Side-chain swaps in a nanobody directed at a DUF86 protein

The target, a DUF86 domain-containing protein from Eubacteriales: MILNIDYDKVRNKLLFIQENLKKLEELRNFTKEEFLNDFRNVDSAKYLLQTSIEAMLDIANHIIARNRWGKVESNRDSFEILHQNRIIDKNDIETYFLMAKFRNRIVHMYIEVDNETIYNVLQNNLKDIKRFVDTISMNI

The starting binder, a nanobody of 116 residues: QLQLVESGGGLVQAGGSLRLSCTASGSVFYEGWFRQGPGKEREFVAYIFILTGSTYYADSVKGRFTISRDNAKNTLYLQMNSLKSEDTAVYYCAAKSLTERRPNVWGKGTRVTVSS

A model of the two together, with the target as the first chain:
């Protein structure tokens, strides 16, 4: 089955995530003390994670809309619909939804995200972003 | 139009090593190696996702084969160590074009023969 997509649009968003991942890997190499000791590390990580997750959501919603797979009322709906149409694995629905919630916390000025949490995401969750990129690359 | 050219095949004794190369004429999302042994179906060997660096291997080659890529040379490698007679096959490079939406492109293959 061939997905209905704007190939150039999806490709460019994947390249954008790639560029962010390169920078996030550099930040991942800091020790916790080194990372937390400079606000530029923390602010850069927040921005790169935020914009990567936004690009993931943009890709998901683009695919759903172009293929007319239904109405998206929440970010969880986006990932559930992708799974129902065999784009992502069932086990990834919750992971990607938690990423979307994490992104919402980063951008809300009234919700503080602990800087140690940002460091932990760098250490543990870049693989999830990579898996999304690989999965989309295989389906387009 | 993306084109793939394999090289490095040959005759090698069991337990030996060989390195295959595949040069691509354009940018790719992912690229990998497949093989077809005598009287067998074509089977997956390994591939690498260019954007993320993620690698995947068939169980039959894990620990013995290493896939890698020199992105500056647009060249894919398969380092094959501890070769067995079962590794005898024609090895094909395959890739997904980054710039054009087309089915995966395949090379013509390079023959590897492992003698006992």
């Amino acid at each position: 089955m061939i997905l209905n997509i704007d190939y150039d649009k999806v490709r460019n968003k994947l390249l954008f995530i790639q560029e962010n991942l390169k920078k996030l890997e550099e930040l991942r190499n800091f020790t916790k003390e080194e990372f937390l000791n400079d606000f530029r590390n923390v602010d850069s990580a927040k921005y790169l994670l935020q914009t990567s997750i936004e690009a993931m959501l943009d890709i998901a919603n683009h695919i759903i809309a172009r293929n007319r797979w239904g109405k998206v009322e929440s970010n969880r709906d986006s990932f559930e619909i992708l799974h129902q149409n065999r784009i992502i694995d069932k086990n990834d629905i919750e992971t990607y939804f938690l990423m979307a919630k994490f992104r919402n916390r980063i951008v809300h000025m009234y919700i503080e995200v602990d800087n140690e949490t940002i460091y932990n995401v760098l250490q543990n969750n870049l693989k999830d972003i990579k898996r999304f990129v690989d999965t989309i690359s295989m389906n387009i | 139009q993306l084109q793939l050219v394999e090289s490095g095949g040959g005759l090698v004794q069991a337990g030996g090593s060989l390195r295959l190369s595949c040069t691509a004429s354009g940018s790719v999302f992912y690229e990998g190696w497949f093989r077809q042994g005598p009287g067998k179906e074509r089977e997956f060997v390994a591939y690498i996702f260019i954007l993320t660096g993620s690698t995947y291997y068939a169980d039959s080659v894990k620990g013995r084969f290493t896939i890698s890529r020199d992105n500056a040379k647009n060249t894919l490698y398969l380092q094959m160590n501890s070769l067995k007679s079962e590794d005898t096959a024609v090895y094909y490079c395959a890739a997904k074009s980054l710039t054009e939406r087309r089915p995966n492109v395949w090379g013509k293959g390079t023959r590897v023969t492992v003698s006992s």

The site is a largely helical surface built from both ends of the target chain. Hydrophobic target residues such as Tyr7, Leu14, Val133, Met138 and Ile140 lie among the charged Arg11, Lys130 and Asp134. Residues are numbered sequentially along each chain, not by an antibody convention. All structures and binding outcomes described here are computed predictions, not measurements.

In the starting model, the binder's first loop places Phe29 and Tyr30 against target Ser137 and its neighbours. In and around the second loop, Tyr47, Phe49, Leu51 and Thr52 cover the helices, while Thr52 and Ser54 hydrogen-bond to target Asp134. The third loop reaches both ends of the target through Lys96, Ser97, Leu98 and Arg101. Every swap is made in the binder, and each mutant is compared with the parent sequence, meaning the best design up to that point.

1. Adding Tyr47→Trp and Arg101→Asn to the binder should make binding much weaker. In the parent sequence, Tyr47 rests against target Met138, while Arg101 hydrogen-bonds to the backbone of target Leu3 and lies along target Ile5, Tyr7 and Ile140. The mutant cannot be placed reliably on the target. Tryptophan may be too bulky, or asparagine a poor match for that nonpolar surface, but the effects cannot be separated. Neither swap is kept.

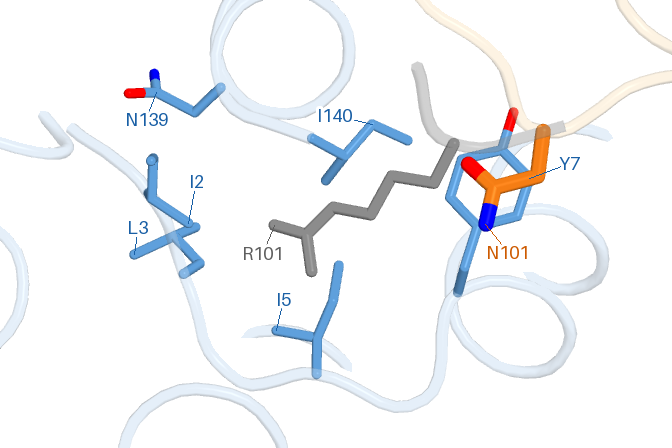
Arg101→Asn, with the old side chain in gray, the new one in orange, and target residues including Leu3, Ile5, Tyr7 and Ile140 in blue. The close-ups each come from a single predicted structure, whose polar contacts are dashed; the discussion ignores those that don't recur across predictions.

2. Once Phe29→Leu and Asn104→Asp are introduced, the predicted interaction with the target strengthens. Phe29 touches target Tyr7, Arg11, Leu14, Ser137 and Ile140, whereas leucine retains only the last of these. Position 104 makes no lasting contact in either form. Elsewhere, new backbone hydrogen bonds link binder Leu98 to target Tyr7 and binder Thr99 to target Arg11. The smaller side chain may let the third loop settle closer, although Asp104 could also contribute indirectly. Both swaps enter the parent sequence.

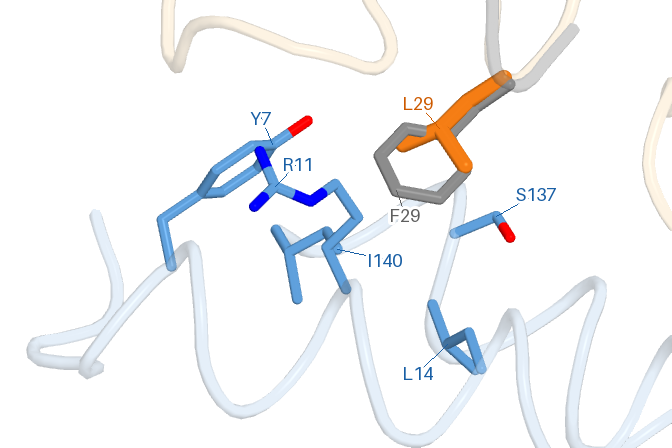
Phe29→Leu among target Tyr7, Arg11, Leu14, Ser137 and Ile140.

3. According to the structural model, combining Tyr30→Trp, Phe49→Arg and Glu100→Tyr greatly decreases binding. Binder Tyr30 and Phe49 both cover target Ser137 and Met138, with Phe49 also meeting target Asp134; binder Glu100 only grazes target Tyr7. No dependable complex emerges for the mutant. Arginine might seem a natural partner for the aspartate, but it would also bring a charge against the methionine, a possible cost alongside the bulk of Trp30. The parent sequence stands.

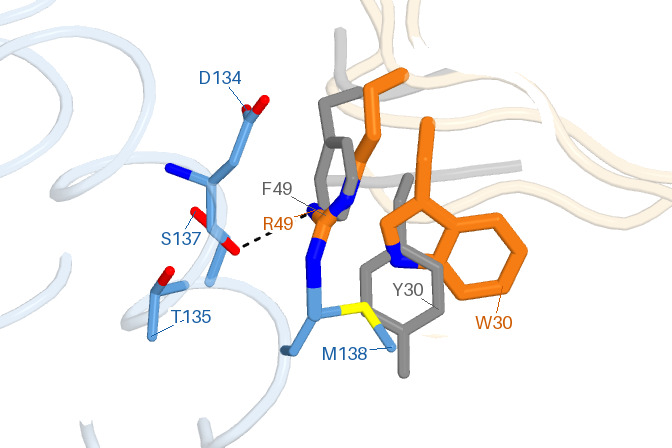
Phe49→Arg and Tyr30→Trp beside target Asp134, Ser137 and Met138.

4. For the mutant carrying Val28→Thr and Tyr30→Leu, binding is expected to fall far below that of the parent sequence. Val28 has no persistent contact with the target, and Tyr30 leans on target Ser137 and Met138. The mutant's position is too uncertain to reveal new contacts, and the old ones do not explain the loss. A polar threonine could disturb the shape of the first loop, but that is conjecture. The pair is dropped.

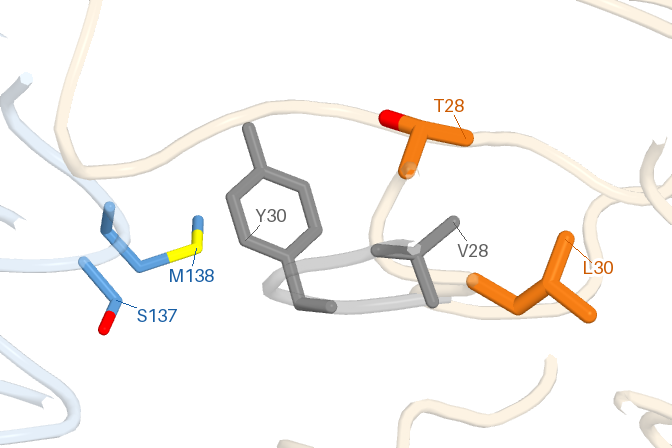
Tyr30→Leu and Val28→Thr, overlaid on the parent's pose near target Ser137 and Met138.

5. With Val28→Thr, Tyr30→Leu and Thr99→Asp together, predicted affinity is sharply diminished. In the parent sequence, Thr99 forms a backbone hydrogen bond with target Arg11, and aspartate there could in principle attract the arginine's positive charge. Yet the model again finds no convincing arrangement. The added swap does not rescue the other two, which says little about its own merit. Nothing is carried forward.

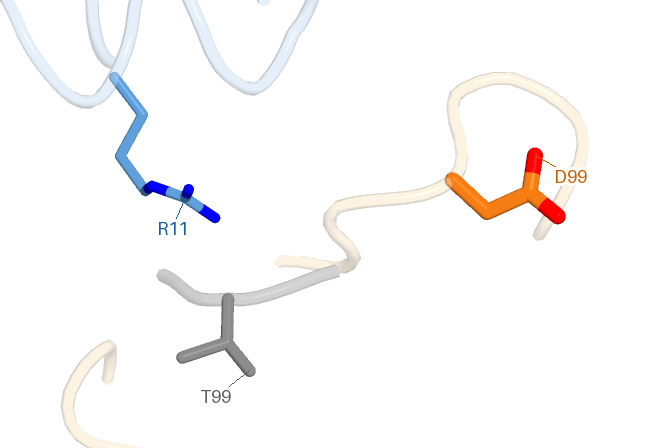
Thr99→Asp, overlaid on the parent's pose beside target Arg11.

6. Adding Leu29→Ile, Leu51→Phe and Leu98→Asn should weaken binding severely. Each of these leucines has a partner: Leu29 meets target Ile140, Leu51 nestles among target Leu14, Gln18 and Val133, and Leu98 lies against target Arg11 while making a backbone hydrogen bond with target Tyr7. The mutant has no well-defined binding mode and is discarded. Altered branching at 29, crowding at 51 and lost hydrophobic surface at 98 are all plausible causes.

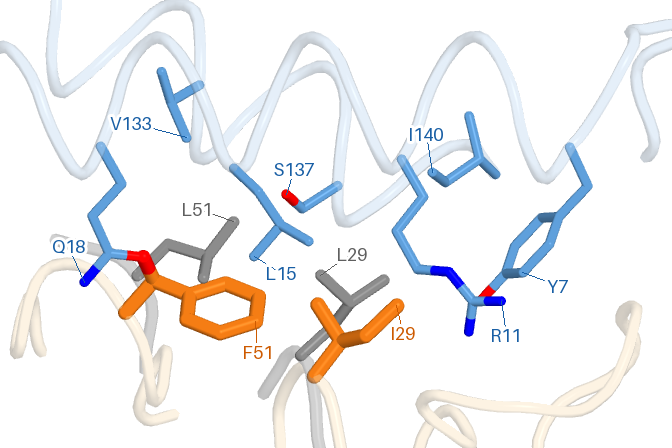
Leu51→Phe and Leu29→Ile with target residues including Gln18, Val133 and Ile140.

7. Once Leu98→Trp, Glu100→Val and Arg101→Trp are introduced, the modelled interaction weakens greatly. All three positions lie in the third loop and meet target Tyr7, though Glu100 does so only faintly. Binder Leu98 also contacts target Arg11, and binder Arg101 reaches target Leu3 and Ile5. Two large indole rings may be hard to fit into this stretch, but there is no trustworthy structure of the mutant complex to confirm it. The parent sequence is unchanged.

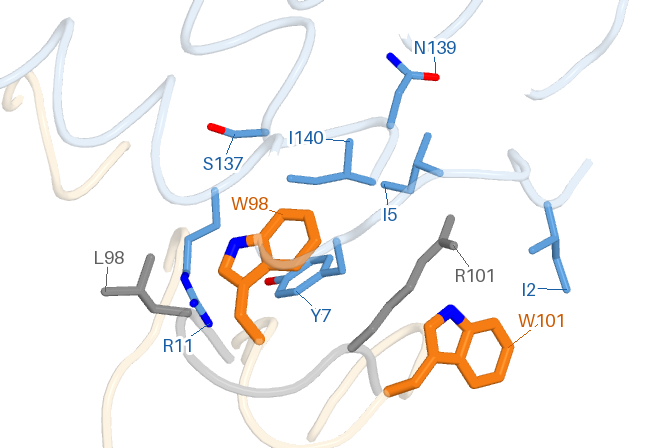
Arg101→Trp and Leu98→Trp, overlaid on the parent's pose near target Ile5, Tyr7, Arg11 and Ile140.

8. According to the model, Leu51→Gln with Thr52→Leu strongly decreases binding. Leu51 sits against target Leu14, Gln18 and Val133. Binder Thr52 fits against target Lys130, Val133 and Asp134 and hydrogen-bonds to the aspartate. The swaps reverse this pattern, putting a polar amide by the hydrophobic residues and a hydrocarbon by the carboxylate. That mismatch may be why the mutant finds no settled position. Both swaps are set aside.

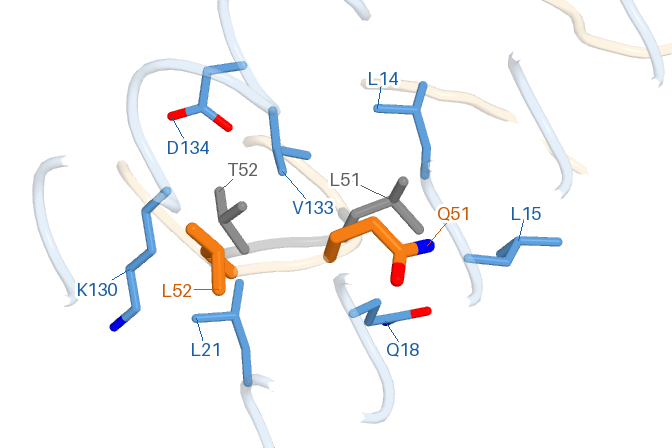
Leu51→Gln and Thr52→Leu, overlaid on the parent's pose near target Leu14, Gln18, Val133 and Asp134.

9. For the mutant with Tyr30→Leu, Glu31→Met and Thr99→Asp, binding is expected to increase relative to the parent sequence. Leu30 covers target Ser137 and Met138 as tyrosine does, Asp99 preserves the backbone hydrogen bond with target Arg11, and binder Tyr47 regains its contact with target Met138. Position 31 has no stable target contact before or after. This mutant differs from mutant 5 only in keeping Val28 and gaining Met31, so one or both of these positions appear to matter indirectly, perhaps by shaping the first loop. All three swaps join the parent sequence.

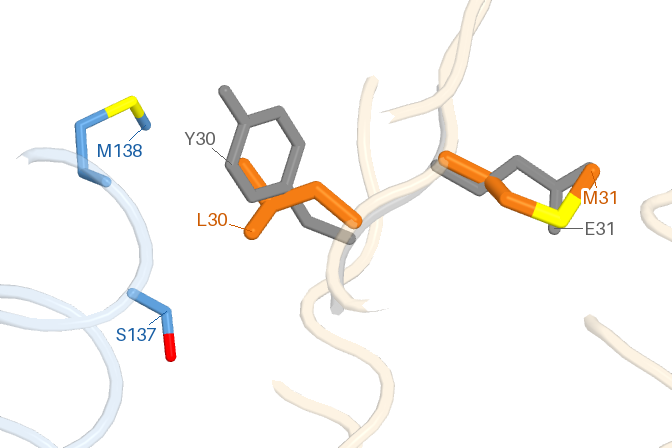
Tyr30→Leu and Glu31→Met near target Ser137 and Met138.

10. With Leu29→Gln and Ser97→Thr, computed affinity is much diminished. Leu29 now rests on target Ser137 and Ile140, and binder Ser97 makes a backbone hydrogen bond with target Tyr7. Glutamine would bring a polar group to the isoleucine, while threonine's extra methyl could crowd the third loop. Either might account for the loss, since the mutant's own contacts remain unresolved. Neither is retained.

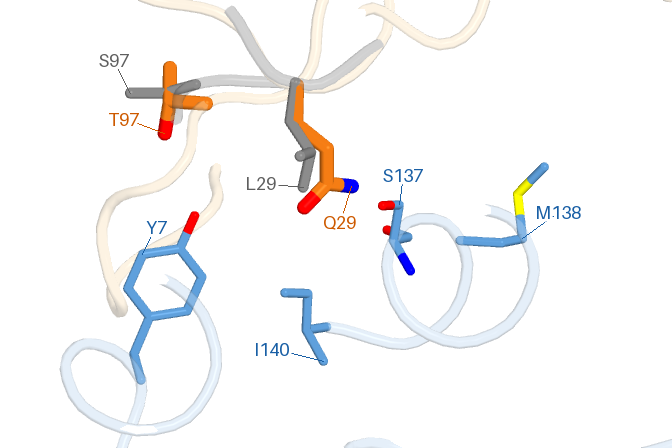
Leu29→Gln and Ser97→Thr, overlaid on the parent's pose near target Tyr7, Ser137 and Ile140.

11. Adding Ile50→Thr and Arg101→Pro should make little difference to binding. Position 50 merely brushes target Gln18 with either side chain. Proline at 101 keeps the contact with target Tyr7 but gives up target Ile5 and Ile140, along with the hydrogen bond to target Leu3. Meanwhile, binder Lys96 gains a contact with target Met138, which may compensate. Arginine's long reach therefore seems dispensable in this setting. With no clear gain, the parent sequence stays.

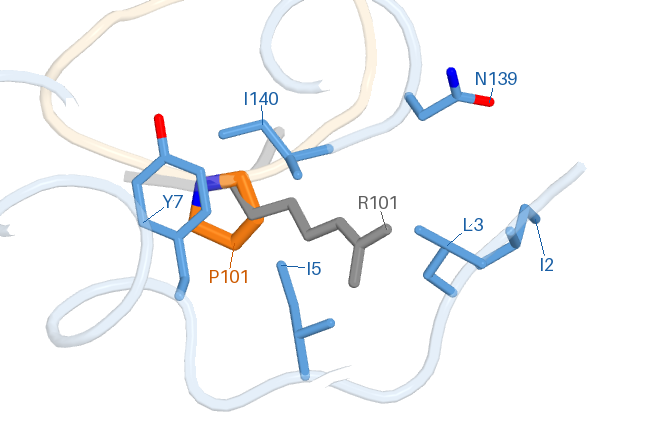
Arg101→Pro with target residues including Leu3, Ile5, Tyr7 and Ile140.

12. Once Leu29→Ile, Thr52→Tyr and Tyr56→Gly are introduced, the predicted interaction becomes far weaker. In the parent sequence, Leu29 contacts target Ser137 and Ile140, Thr52 hydrogen-bonds to target Asp134, and Tyr56 skims that same aspartate. Tyrosine at 52 still offers a hydroxyl, but on a ring probably too long for the space by target Lys130 and Val133. The other swaps may share the blame, as no clear bound arrangement appears. The mutant is abandoned.

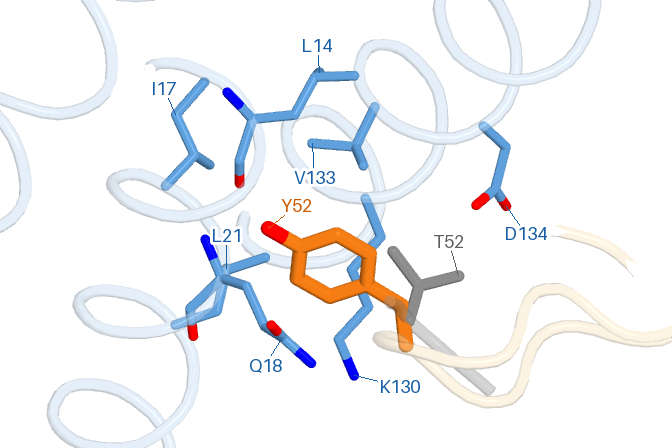
Thr52→Tyr, overlaid on the parent's pose near target Lys130, Val133 and Asp134.

13. According to the structural model, Ser54→Thr with Asp99→Arg increases binding. Thr54 keeps serine's hydrogen bond to target Asp134, and Arg99 keeps the backbone hydrogen bond with target Arg11, so these contacts do not explain the gain. Threonine's branching may hold the hydroxyl more steadily, though neither swap is tested alone. The bond at 99 survives with neutral, acidic and basic side chains, as befits a main-chain interaction. This mutant becomes the parent sequence.

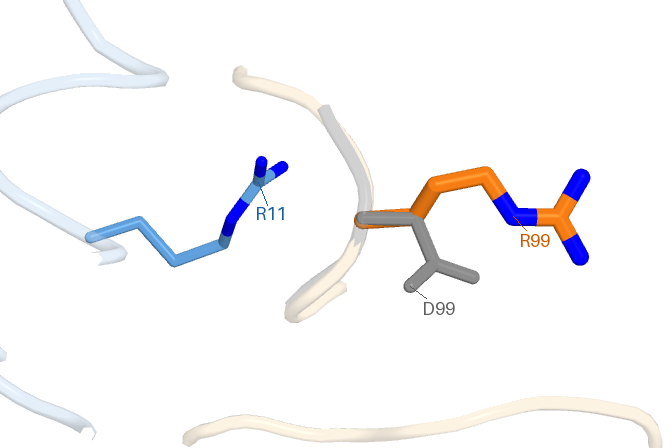
Asp99→Arg beside target Arg11.

14. For the mutant bearing Tyr47→Asp and Phe49→Lys, binding is expected to drop steeply. Both aromatic rings lie against target Met138, and Phe49 also touches target Asp134. Methionine's flexible, nonpolar side chain pairs well with such rings, whereas charged groups are costly to remove from water. The mutant cannot be positioned with any certainty, which suggests that a possible lysine–aspartate salt bridge is no substitute. The parent sequence keeps its rings.

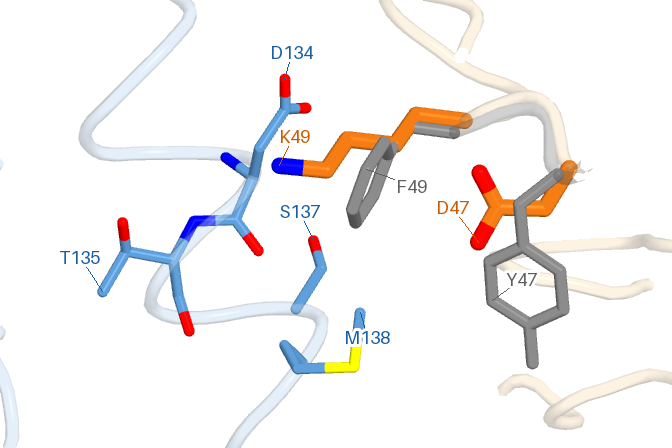
Phe49→Lys and Tyr47→Asp, overlaid on the parent's pose near target Asp134 and Met138.

15. Adding Leu30→Ser, Thr52→His and Arg101→Trp should make binding far weaker. Serine would offer less cover than Leu30 for target Ser137 and Met138, and histidine would replace the compact hydrogen-bond partner of target Asp134. Tryptophan is unlikely to reproduce the bonds that binder Arg101 now makes to the backbone of target Leu3 and Asn139. Without a credible model of the mutant complex, these remain inferences. None of the swaps is adopted.

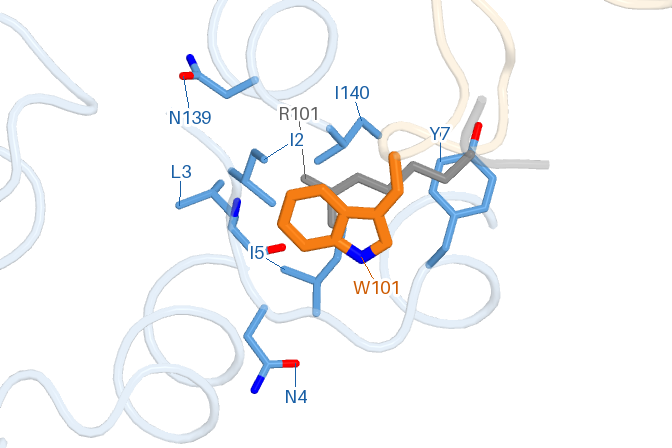
Arg101→Trp, overlaid on the parent's pose near target Leu3, Ile5, Tyr7 and Asn139.

16. Once Leu29→Ile, Arg99→Ala and Arg101→Val are introduced, the modelled interaction weakens sharply, and the binder shifts on the target. Ile29 loses target Ile140 and only skims the helices. Ala99 and Val101 lose the arginines' hydrogen bonds and make glancing contacts around target Arg11. Binder Leu30 leaves target Met138, while binder Leu51 trades target Leu14 and a backbone bond with target Gln18 for contact with target Lys130. New backbone hydrogen bonds, from binder Thr52 to target Asp134 and binder Leu98 to target Arg11, apparently cannot make up the difference. The parent sequence is retained.

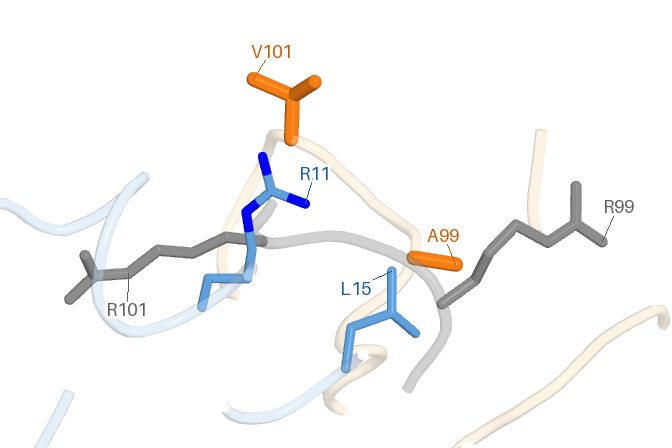
Arg101→Val and Arg99→Ala near target Arg11 and Leu15, with the parent laid onto the mutant's pose.

17. According to the model, the combination of Tyr47→Phe, Phe49→Trp and Leu98→Pro greatly decreases binding. The two binder residues against target Met138 remain aromatic, although one loses a hydroxyl and the other grows. Binder Leu98 contacts target Arg11 and Leu15 and has a backbone hydrogen bond with target Tyr7. Proline, which lacks an amide hydrogen and restricts the main chain, could upset that geometry. The mutant's placement is unreliable, so no single cause can be assigned, and the swaps are dropped.

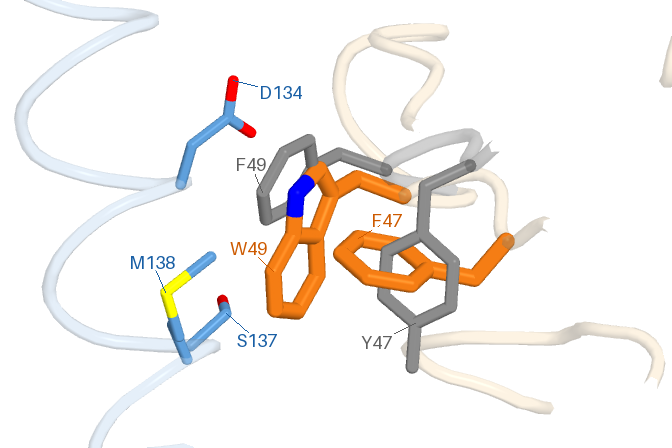
Phe49→Trp and Tyr47→Phe beside target Asp134, Ser137 and Met138.

18. For the mutant with Phe49→Ile, Thr54→Arg and Arg101→Trp, binding is expected to fall far below that of the parent sequence. The swaps remove the flat ring on target Asp134 and Met138, the small hydroxyl partner of that aspartate, and the arginine bridging target Leu3 and Asn139. No definite complex results. Arginine at 54 may be too long despite its complementary charge. Tryptophan at 101 recurs in mutants that fare poorly, but never on its own. The parent sequence stands.

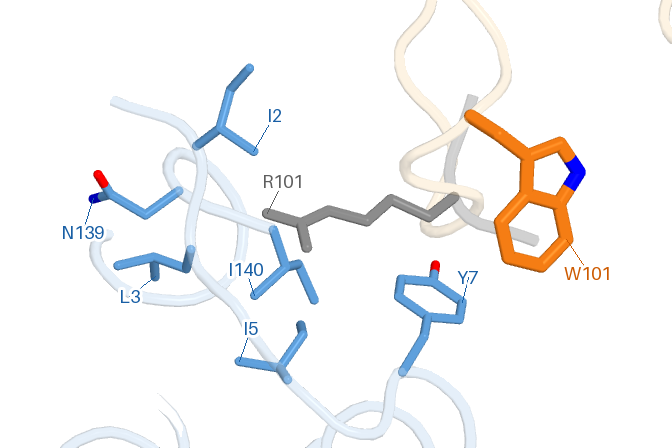
Arg101→Trp, overlaid on the parent's pose near target Leu3, Tyr7, Asn139 and Ile140.

The best design overall is mutant 13, which carries Phe29→Leu, Tyr30→Leu, Glu31→Met, Ser54→Thr, Thr99→Arg (by way of aspartate) and Asn104→Asp. Its modelled interface is well defined, and it is predicted to bind far better than the starting nanobody.

Its sequence: QLQLVESGGGLVQAGGSLRLSCTASGSVLLMGWFRQGPGKEREFVAYIFILTGTTYYADSVKGRFTISRDNAKNTLYLQMNSLKSEDTAVYYCAAKSLRERRPDVWGKGTRVTVSS

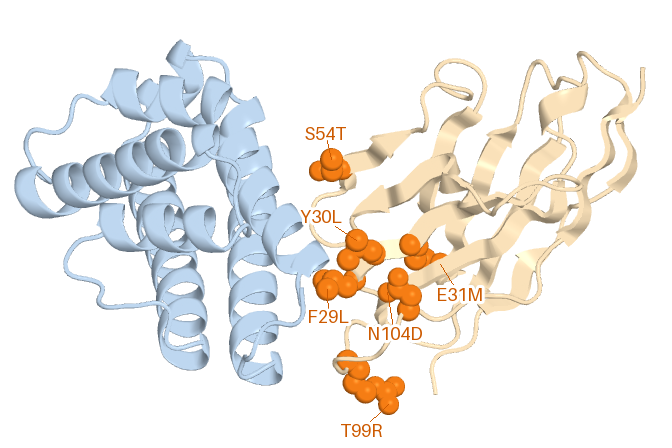
The final complex, with the target in pale blue, the binder in pale orange and the side chains that differ from the start as orange spheres.

Against this target, the predictions favor hydrophobic cover of closely matched size. Binder leucines at 29 and 30 lie over target Ser137, Met138 and Ile140, the binder's Tyr47 and Phe49 rings meet the methionine, and binder Leu51 sits by target Leu14 and Val133. Target Asp134 is best served by short hydroxyl side chains, here threonines at binder positions 52 and 54.

In the third loop, the predictions favor preserving the main-chain path of binder residues 97 to 99, which hydrogen-bond to target Tyr7 and Arg11. Position 99 accepts either charge. Binder Lys96 and Arg101 bond to the backbone near the target's ends, although proline at 101 is tolerated in one mutant. Binder Val28 and Met31 are worth keeping together despite their lack of steady contact.

The models disfavor mutants that put charges against target Met138, polar groups in place of the contacting leucines, bulky residues at 52 or 54, or tryptophan in the interface, as well as those with isoleucine at 29. Because every mutant combines swaps, these cautions apply more firmly to the combinations than to any single residue.